# A minibinder against an L,D-TPase domain: strand pairing and helix contacts

The starting design was a 63-residue minibinder with three helices and a C-terminal strand, which lay between two strands of its target, an L,D-TPase catalytic domain-containing protein from Alphaproteobacteria. All structures and binding effects here were computed, not measured in a laboratory.

Target: MVRYDPLLARFRFWWRDERLPVAIGRNGITVAKREGDGATPIGTLPIRRVLYRADRVEAPRTRLPVQAIRPEDGWCDDPENPWYNKPVDLPFPARHERLWRDDHVYDLIAVLGWNDAPVVPGRGSAIFLHVARPDFSGTEGCVALAMEDLVRVLADAGPGDTLTISARF

Starting binder: MEEILDAIIEEFGQESPEFKKMVRKIIKNYLSQDFEDEDEAFQKVKQAVLKHMTIDVEFSKKR

Predicted complex (target, then binder):
């Protein structure tokens, strides 16, 4: 495991009285999330379901619904498309990200309930809890944990459980 | 100055007098610099403000 950057001490993930290293959006947090702003939304986000790379990791033990990621799985991030912030099948004619990545950040994902009930165009998409890069560099808005921590947290997670993102001065 | 301050208040969801005082000091430090545009100024102020914040992500069980 890569050692943690001491500057990450200001970003804290609380679980069962444990404090876990965490990465957030490279531009910090915001109450006014917009597509592409690089910030993690402030708020309380339900944890919806888990996606995983079955070719790379064993099926996660969790009370949340679980689905294996396939090479054709995408996520629409085009604010003008009717499928904005929804899973889509590839090839897909509008802007999207591919969930089948070459790196390891999407080996295990929990989908967070940001801008999904209902979806409002432009208010952000694809806000996940996923695997952190080894250096814990900032995300485009997701929350990220080390793989071993993510596995433990999701083993504890079930329907209706939440993440609350907040800032203190 | 007030436009950037208002944008920062909105961005962080913070409006206490202590927060505003800190943000105003940061904005004053950046006013001595030539910015290329308003968005660049906002982003630099935001990043400086972020260095004074603690960010918590808390897992909670539904009950």
């Amino acid at each position: 495991m890569v050692r943690y950057d001491p500057l990450l001490a200001r970003f804290r993930f609380w679980w069962r009285d444990e404090r876990l290293p965490v990465a957030i959006g490279r531009n910090g947090i915001t109450v006014a999330k917009r597509e592409g702003d690089g910030a993690t939304p402030i708020g309380t986000l339900p944890i919806r379901r888990v996606l995983y790379r079955a070719d790379r990791v064993e099926a996660p033990r969790t009370r949340l619904p679980v689905q294996a990621i396939r090479p054709e799985d995408g996520w629409c991030d085009d604010p003008e498309n009717p499928w904005y912030n929804k899973p889509v099948d590839l090839p897909f004619p509008a802007r999207h990200e591919r969930l089948w990545r070459d790196d390891h950040v999407y080996d295990l994902i929990a989908v967070l309930g940001w801008n999904d009930a209902p979806v409002v165009p432009g208010r952000g998409s694809a806000i996940f809890l996923h695997v952190a890069r080894p250096d814990f560099s900032g995300t485009e808005g997701c929350v990220a944990l080390a793989m071993e921590d993510l596995v433990r947290v999701l083993a504890d997670a079930g329907p209706g459980d939440t993440l609350t993102i907040s800032a203190r001065f | 100055m007030e436009e950037i301050l208002d944008a920062i208040i909105e961005e962080f969801g913070q409006e206490s007098p202590e927060f505003k005082k800190m943000v105003r000091k940061i904005i004053k430090n950046y006013l001595s610099q030539d910015f290329e545009d308003e968005d660049e100024a906002f982003q630099k102020v935001k990043q400086a403000v972020l260095k004074h914040m603690t960010i918590d992500v808390e897992f909670s069980k539904k009950r």

Residues belong to the binder unless labelled as the target's. The strand, T54 to S60, paired its backbone with target R10 to W14 on one side and target T162 to R168 on the other. I55, V57 and F59 pointed into a hydrophobic groove, while D56 and K61 formed salt bridges. Helix 1 met the target's I29 to V31 loop, and F19, M22 and H52 gathered around target F169.

## The strand and its flanking helices

Trial 1 made K51N and D56L, and the variant was predicted to associate less readily than the start. Leucine kept the backbone pairing but gave up aspartate's salt bridges to target R12 and R168 and its hydrogen bond to target W14. Position 51 only grazed the target either way, so D56L was the likelier cause.

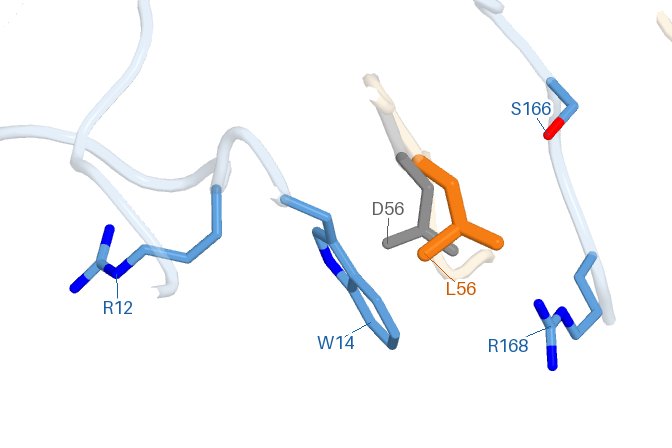
D56L beside target R12, W14, S166 and R168, with the old side chain gray, the new one orange and target residues blue. Here and below, any dashes link polar atoms that lie close in one sampled model; the text goes by what most predictions agree on, which may be fewer bonds.

Trial 2, F12K with K46H, was computed to destabilize binding. F12 had rested against target I29, whereas lysine hydrogen-bonded to the backbone of target N27 and I29. H46 lost the faint contacts of K46. The new hydrogen bonds may not have repaid the lost hydrophobic contact.

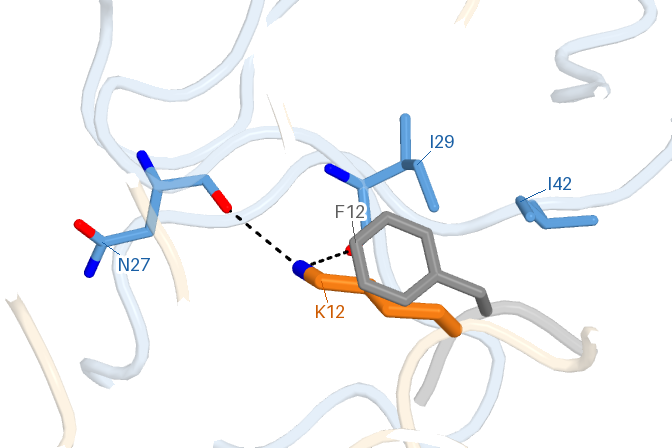
F12K near target N27, I29 and I42.

In trial 3, what F19H, H52R, E58R and K61H did to predicted binding was weaken it. The first three kept their target partners, although target F169 now had more polar neighbors. H61 replaced the salt bridges to target D156 and D161 with hydrogen bonds, plausibly a poorer match for an acidic patch.

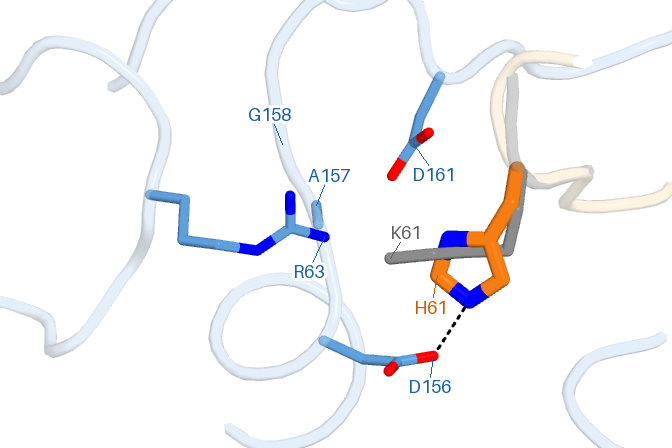
K61H with target R63, D156 and D161.

Trial 4 combined Q47E, K51V, E58Y and K61R, leaving the modelled hold on the target looser. R61 still bridged to target D156 but lost target D161, and it approached target R16 as well as target R63. Repulsion may have contributed, though the other mutations cannot be excluded. The start remained the working design.

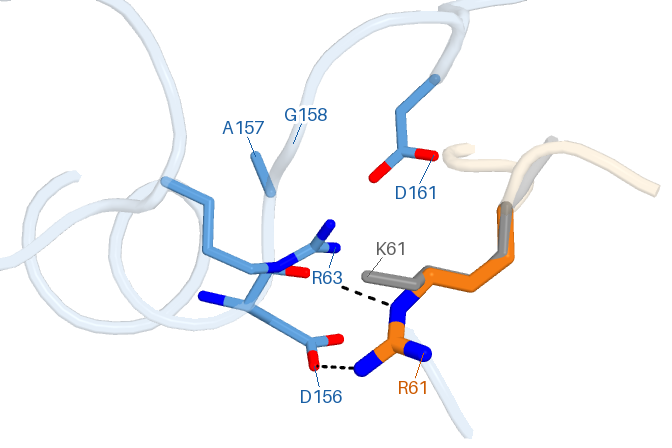
K61R with target R63, D156 and D161.

## The hydrophobic groove and the target's I29 loop

In trial 5, the predicted affinity conferred by F12L and V57I far exceeded that of the working design. L12 kept the contact with target I29. I57 preserved the pairing and the contacts with target F13, V143, L163 and I165, and it also reached target V22. Isoleucine is β-branched like valine, which suits a strand, and its extra carbon may have filled the groove better. Neither mutation was tested alone, and both were carried forward.

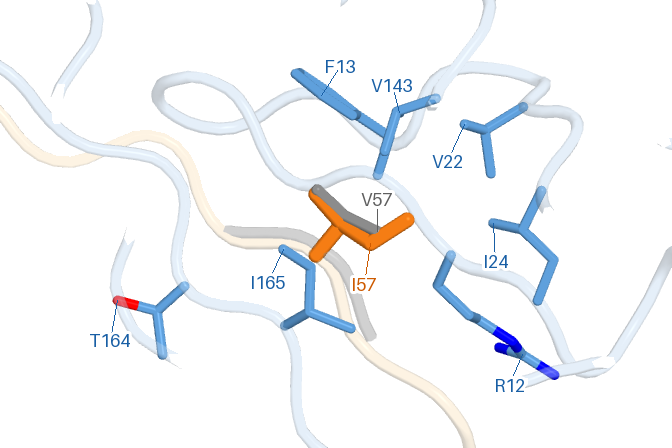
V57I among target F13, V22, I24, V143 and I165.

Trial 6 introduced L12D, L50A, H52R and I57V, with a detrimental expected effect on affinity. V57 no longer reached target V22, A50 fell away from target I29, and R52 only brushed target F169. D12 also put a charge against target I29. Several nonpolar contacts suffered together, so this did not isolate position 57.

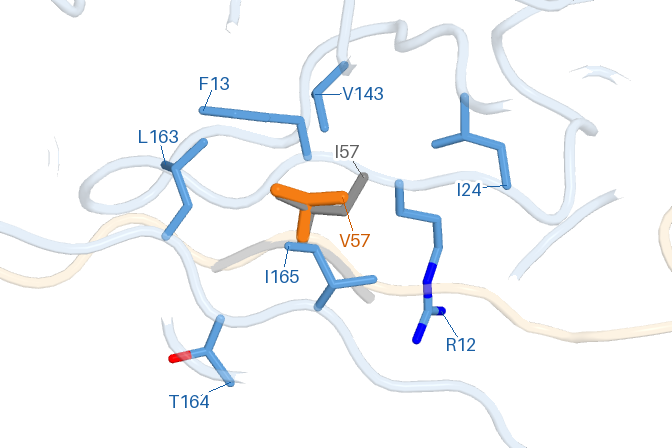
I57V among target F13, I24, V143, L163 and I165.

Trial 7, S32G with E58K, gave a variant predicted to associate about as readily as the working design, which was retained. Position 32 lay off the interface, and position 58 held target T164 through its backbone, a contact that survived the charge reversal.

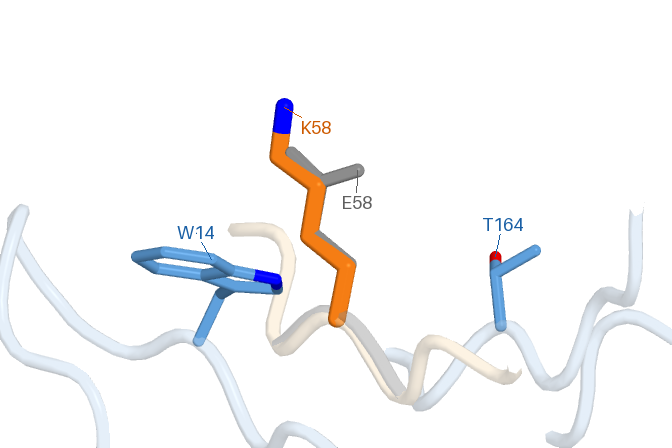
E58K beside target W14 and T164.

Trial 8 brought L12I, E18W, Q47R and L50V, computed to be strongly destabilizing for binding. I12 still touched target I29, and W18 hardly engaged target F169. V50 shifted from target I29 to target F11 and G28. R47 hydrogen-bonded to target N27 but sat near the like charge of target R26. That repulsion or the altered packing could have been responsible.

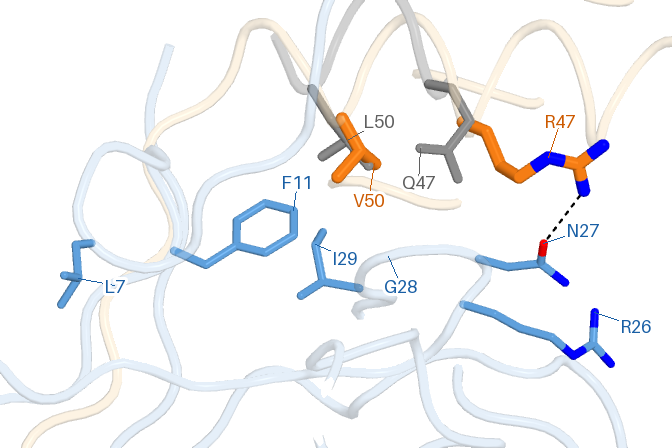
L50V and Q47R near target L7, F11, R26, N27, G28 and I29.

In trial 9, I57H and E58Y were predicted to weaken binding greatly. The variant could not be placed reliably, so there were no new contacts to interpret. A polar ring at 57 seems ill suited to the hydrophobic groove, although tyrosine at 58 may also have contributed.

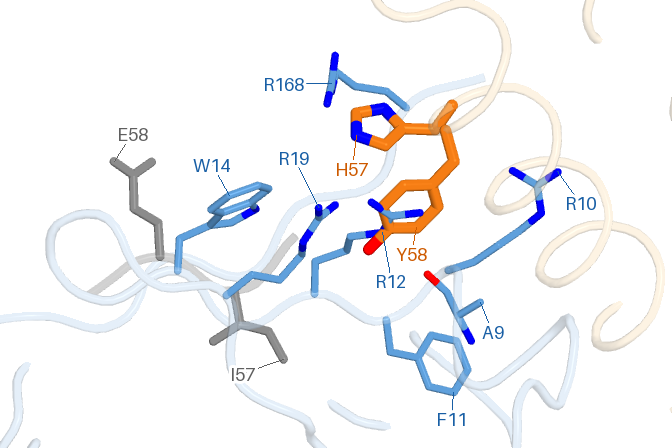
I57H and E58Y, laid onto the working design's pose, with target R10, F11, R12, W14 and R168.

## Helix 3 and the rim of the site

Trial 10, Q14E with Q47K, left the modelled hold about as it was. Position 14 exchanged a hydrogen bond to the backbone of target A167 for contact with target F169, while K47 merely skimmed target R26. Neither mutation was kept.

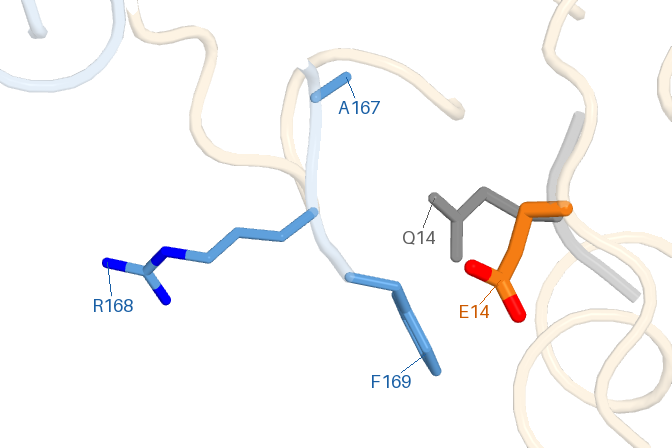
Q14E beside target A167, R168 and F169.

In trial 11, the affinity computed for E11N, Q47R, T54I and S60K exceeded that of the working design. Where glutamine had made only glancing contacts, R47 formed a salt bridge with target D5 and leaned on target L7. The same mutation had sat near target R26 in trial 8, so its value probably depended on its surroundings.

I54 added side-chain contact with target R12 and R168, and K60 with target T164, both keeping their backbone pairing. N11 retained the hydrogen bonds to target T30 and V31. I57 lost its touch on target V22, suggesting that this contact was dispensable. The credit could not be divided, and all four mutations entered the working design.

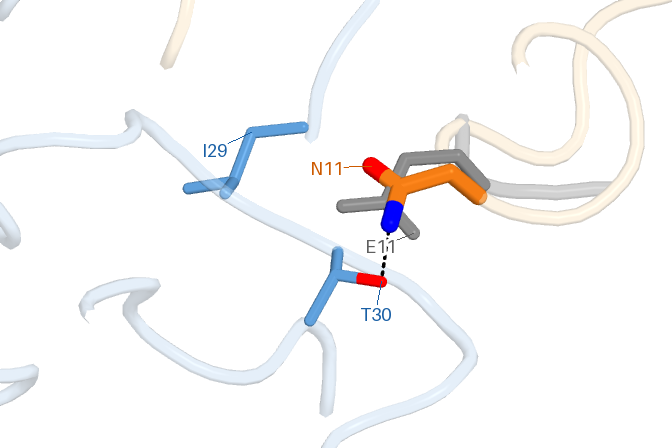
E11N beside target I29 and T30.

Trial 12 made D6R and E40D, with no appreciable effect on affinity expected. Neither helical position had a lasting target contact before or after, and neither mutation was kept.

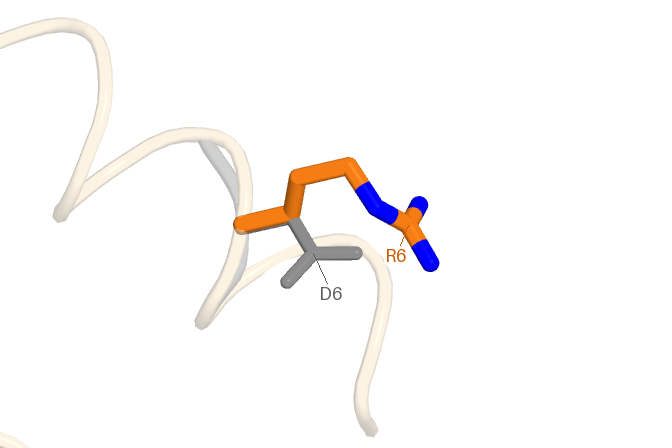
D6R, with no target residue close enough to draw.

Trial 13 made the reversions L12F and I54T, and the variant was predicted to associate less readily. T54 lost its side-chain contact with target R168. F12 still met target I29, but nearby hydrogen bonds rearranged, and K46 lost its bond to that residue's backbone. This supported keeping L12 and I54 without showing which mattered more.

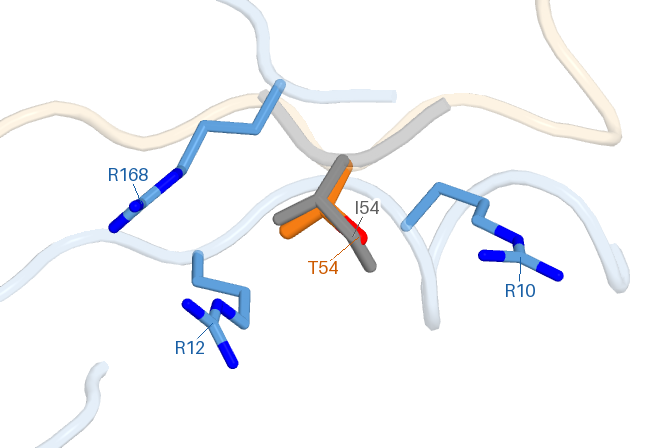
I54T with target R10, R12 and R168.

Trial 14, K46I with R47G, was computed to destabilize binding severely. I46 touched target N27 but could not reproduce lysine's hydrogen bonds to the backbone of target N27 and I29. G47 lost both target D5 and L7, and L50 and K51 also let go of target L7. Helix 3 seemed to lose much of its anchoring, perhaps compounded by glycine's low helix propensity.

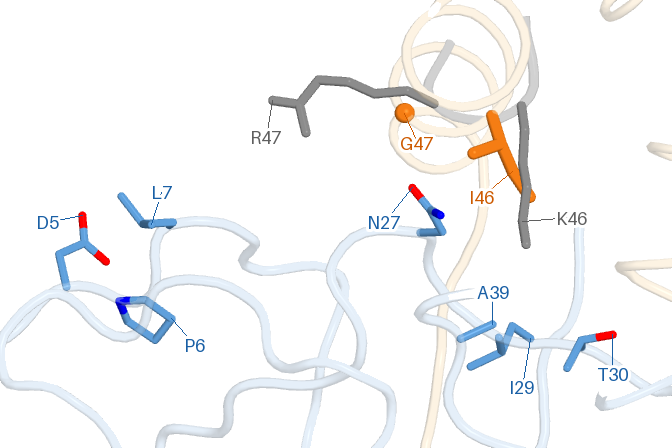
K46I and R47G near target D5, L7, N27 and I29.

## The two faces of the strand

In trial 15, Q43L and E58K were predicted to leave binding essentially as it was. L43 lay against target N27 as glutamine had, and K58 added contact with target W14 to no evident benefit. The working design was unchanged.

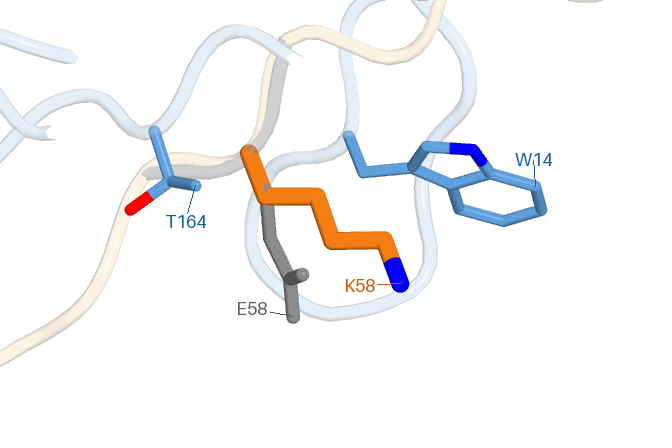
E58K next to target W14 and T164.

Trial 16 combined E18A, H52F, I54P and D56E, leaving the modelled hold far looser. No trustworthy bound arrangement emerged. Proline was a reasonable suspect, since it lacks the amide hydrogen used in strand pairing and I54 had paired with target R168. The longer E56 might also have disturbed aspartate's fit with target R12 and W14.

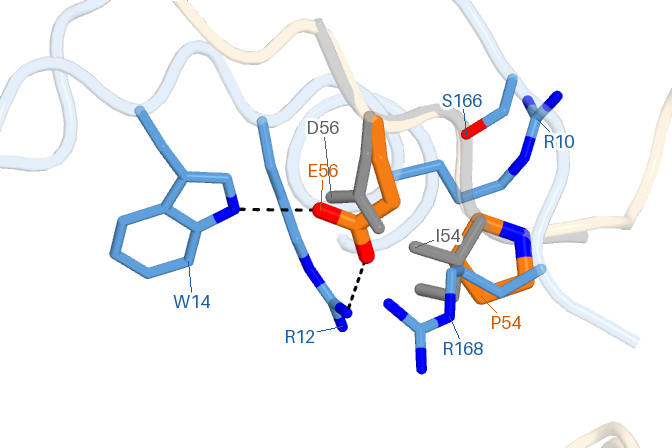
D56E and I54P with target R10, R12, W14, S166 and R168.

In trial 17, the predicted affinity with N11L, L50I, M53Q and F59Y trailed far behind that of the working design. The placement was too uncertain for contacts to explain why. F59 had been surrounded by target residues including F13, W15, I47, V153 and L163, where an added hydroxyl could be costly to bury. L11 also lacked asparagine's hydrogen-bonding side chain.

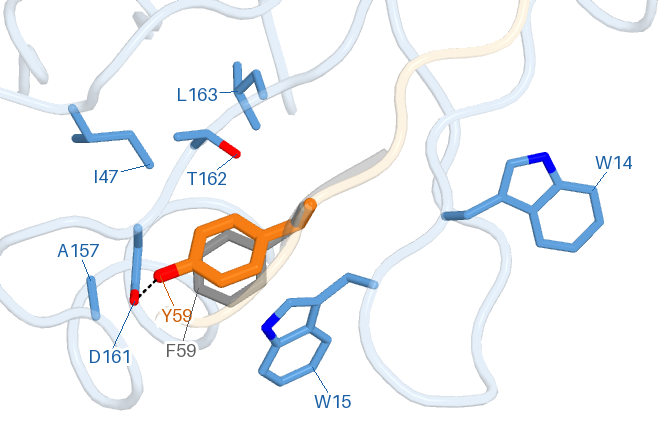
F59Y among target W15, I47, A157, D161 and L163.

Trial 18 paired D34G with E58K, and essentially no effect on affinity was expected. Position 34 stayed clear of the target, while K58 kept its pairing with target T164 and touched target W14. Neither mutation was adopted.

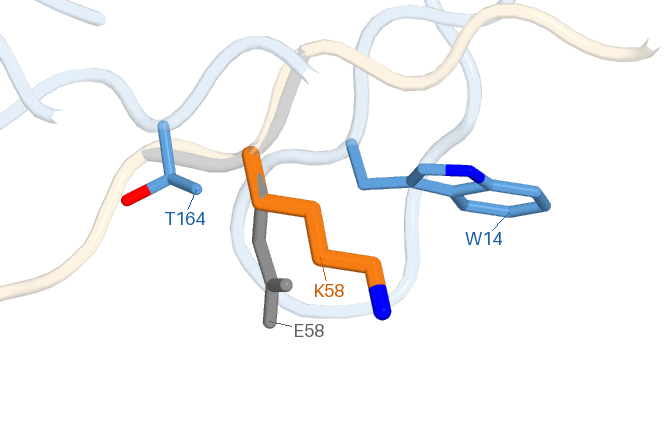
E58K alongside target W14 and T164.

## The interface as a whole

The best design overall came from trial 11 and was predicted to bind far better than the start. It carried E11N, F12L, Q47R, T54I, V57I and S60K.

Final binder: MEEILDAIIENLGQESPEFKKMVRKIIKNYLSQDFEDEDEAFQKVKRAVLKHMIIDIEFKKKR

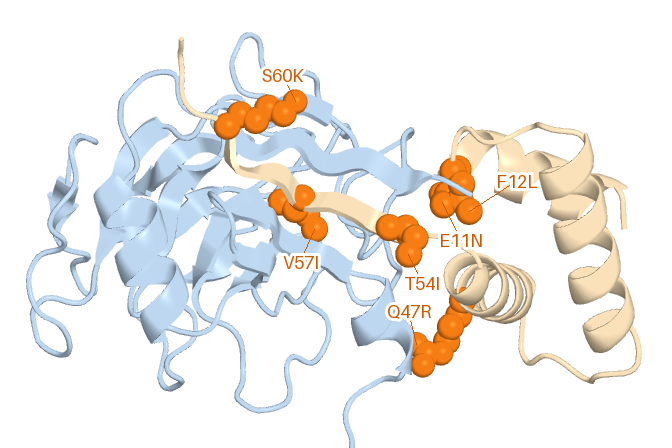
The final complex, with the target pale blue, the binder pale orange and side chains that differ from the start as orange spheres.

The predictions favored a strand paired along both edges, with hydrophobic I55, I57 and F59 in the groove and isoleucine at 54 against the target's arginines. They favored complementary charges around it: D56 by target R12, K61 by target D156 and D161, and R47 when it could reach target D5. On the helices, the preferred design had a polar side chain at 11, leucines at 12 and 50, K46 bonding to the target's loop backbone, and F19, M22 and H52 around target F169. Position 58 accepted glutamate or lysine.

Because mutations always came in groups, the things to avoid remain inferences. The predictions disfavored variants with polar groups in the groove, proline in the strand, a charge at 12, a smaller side chain at 50, or the loss of the polar anchors at 46, 47, 56 and 61.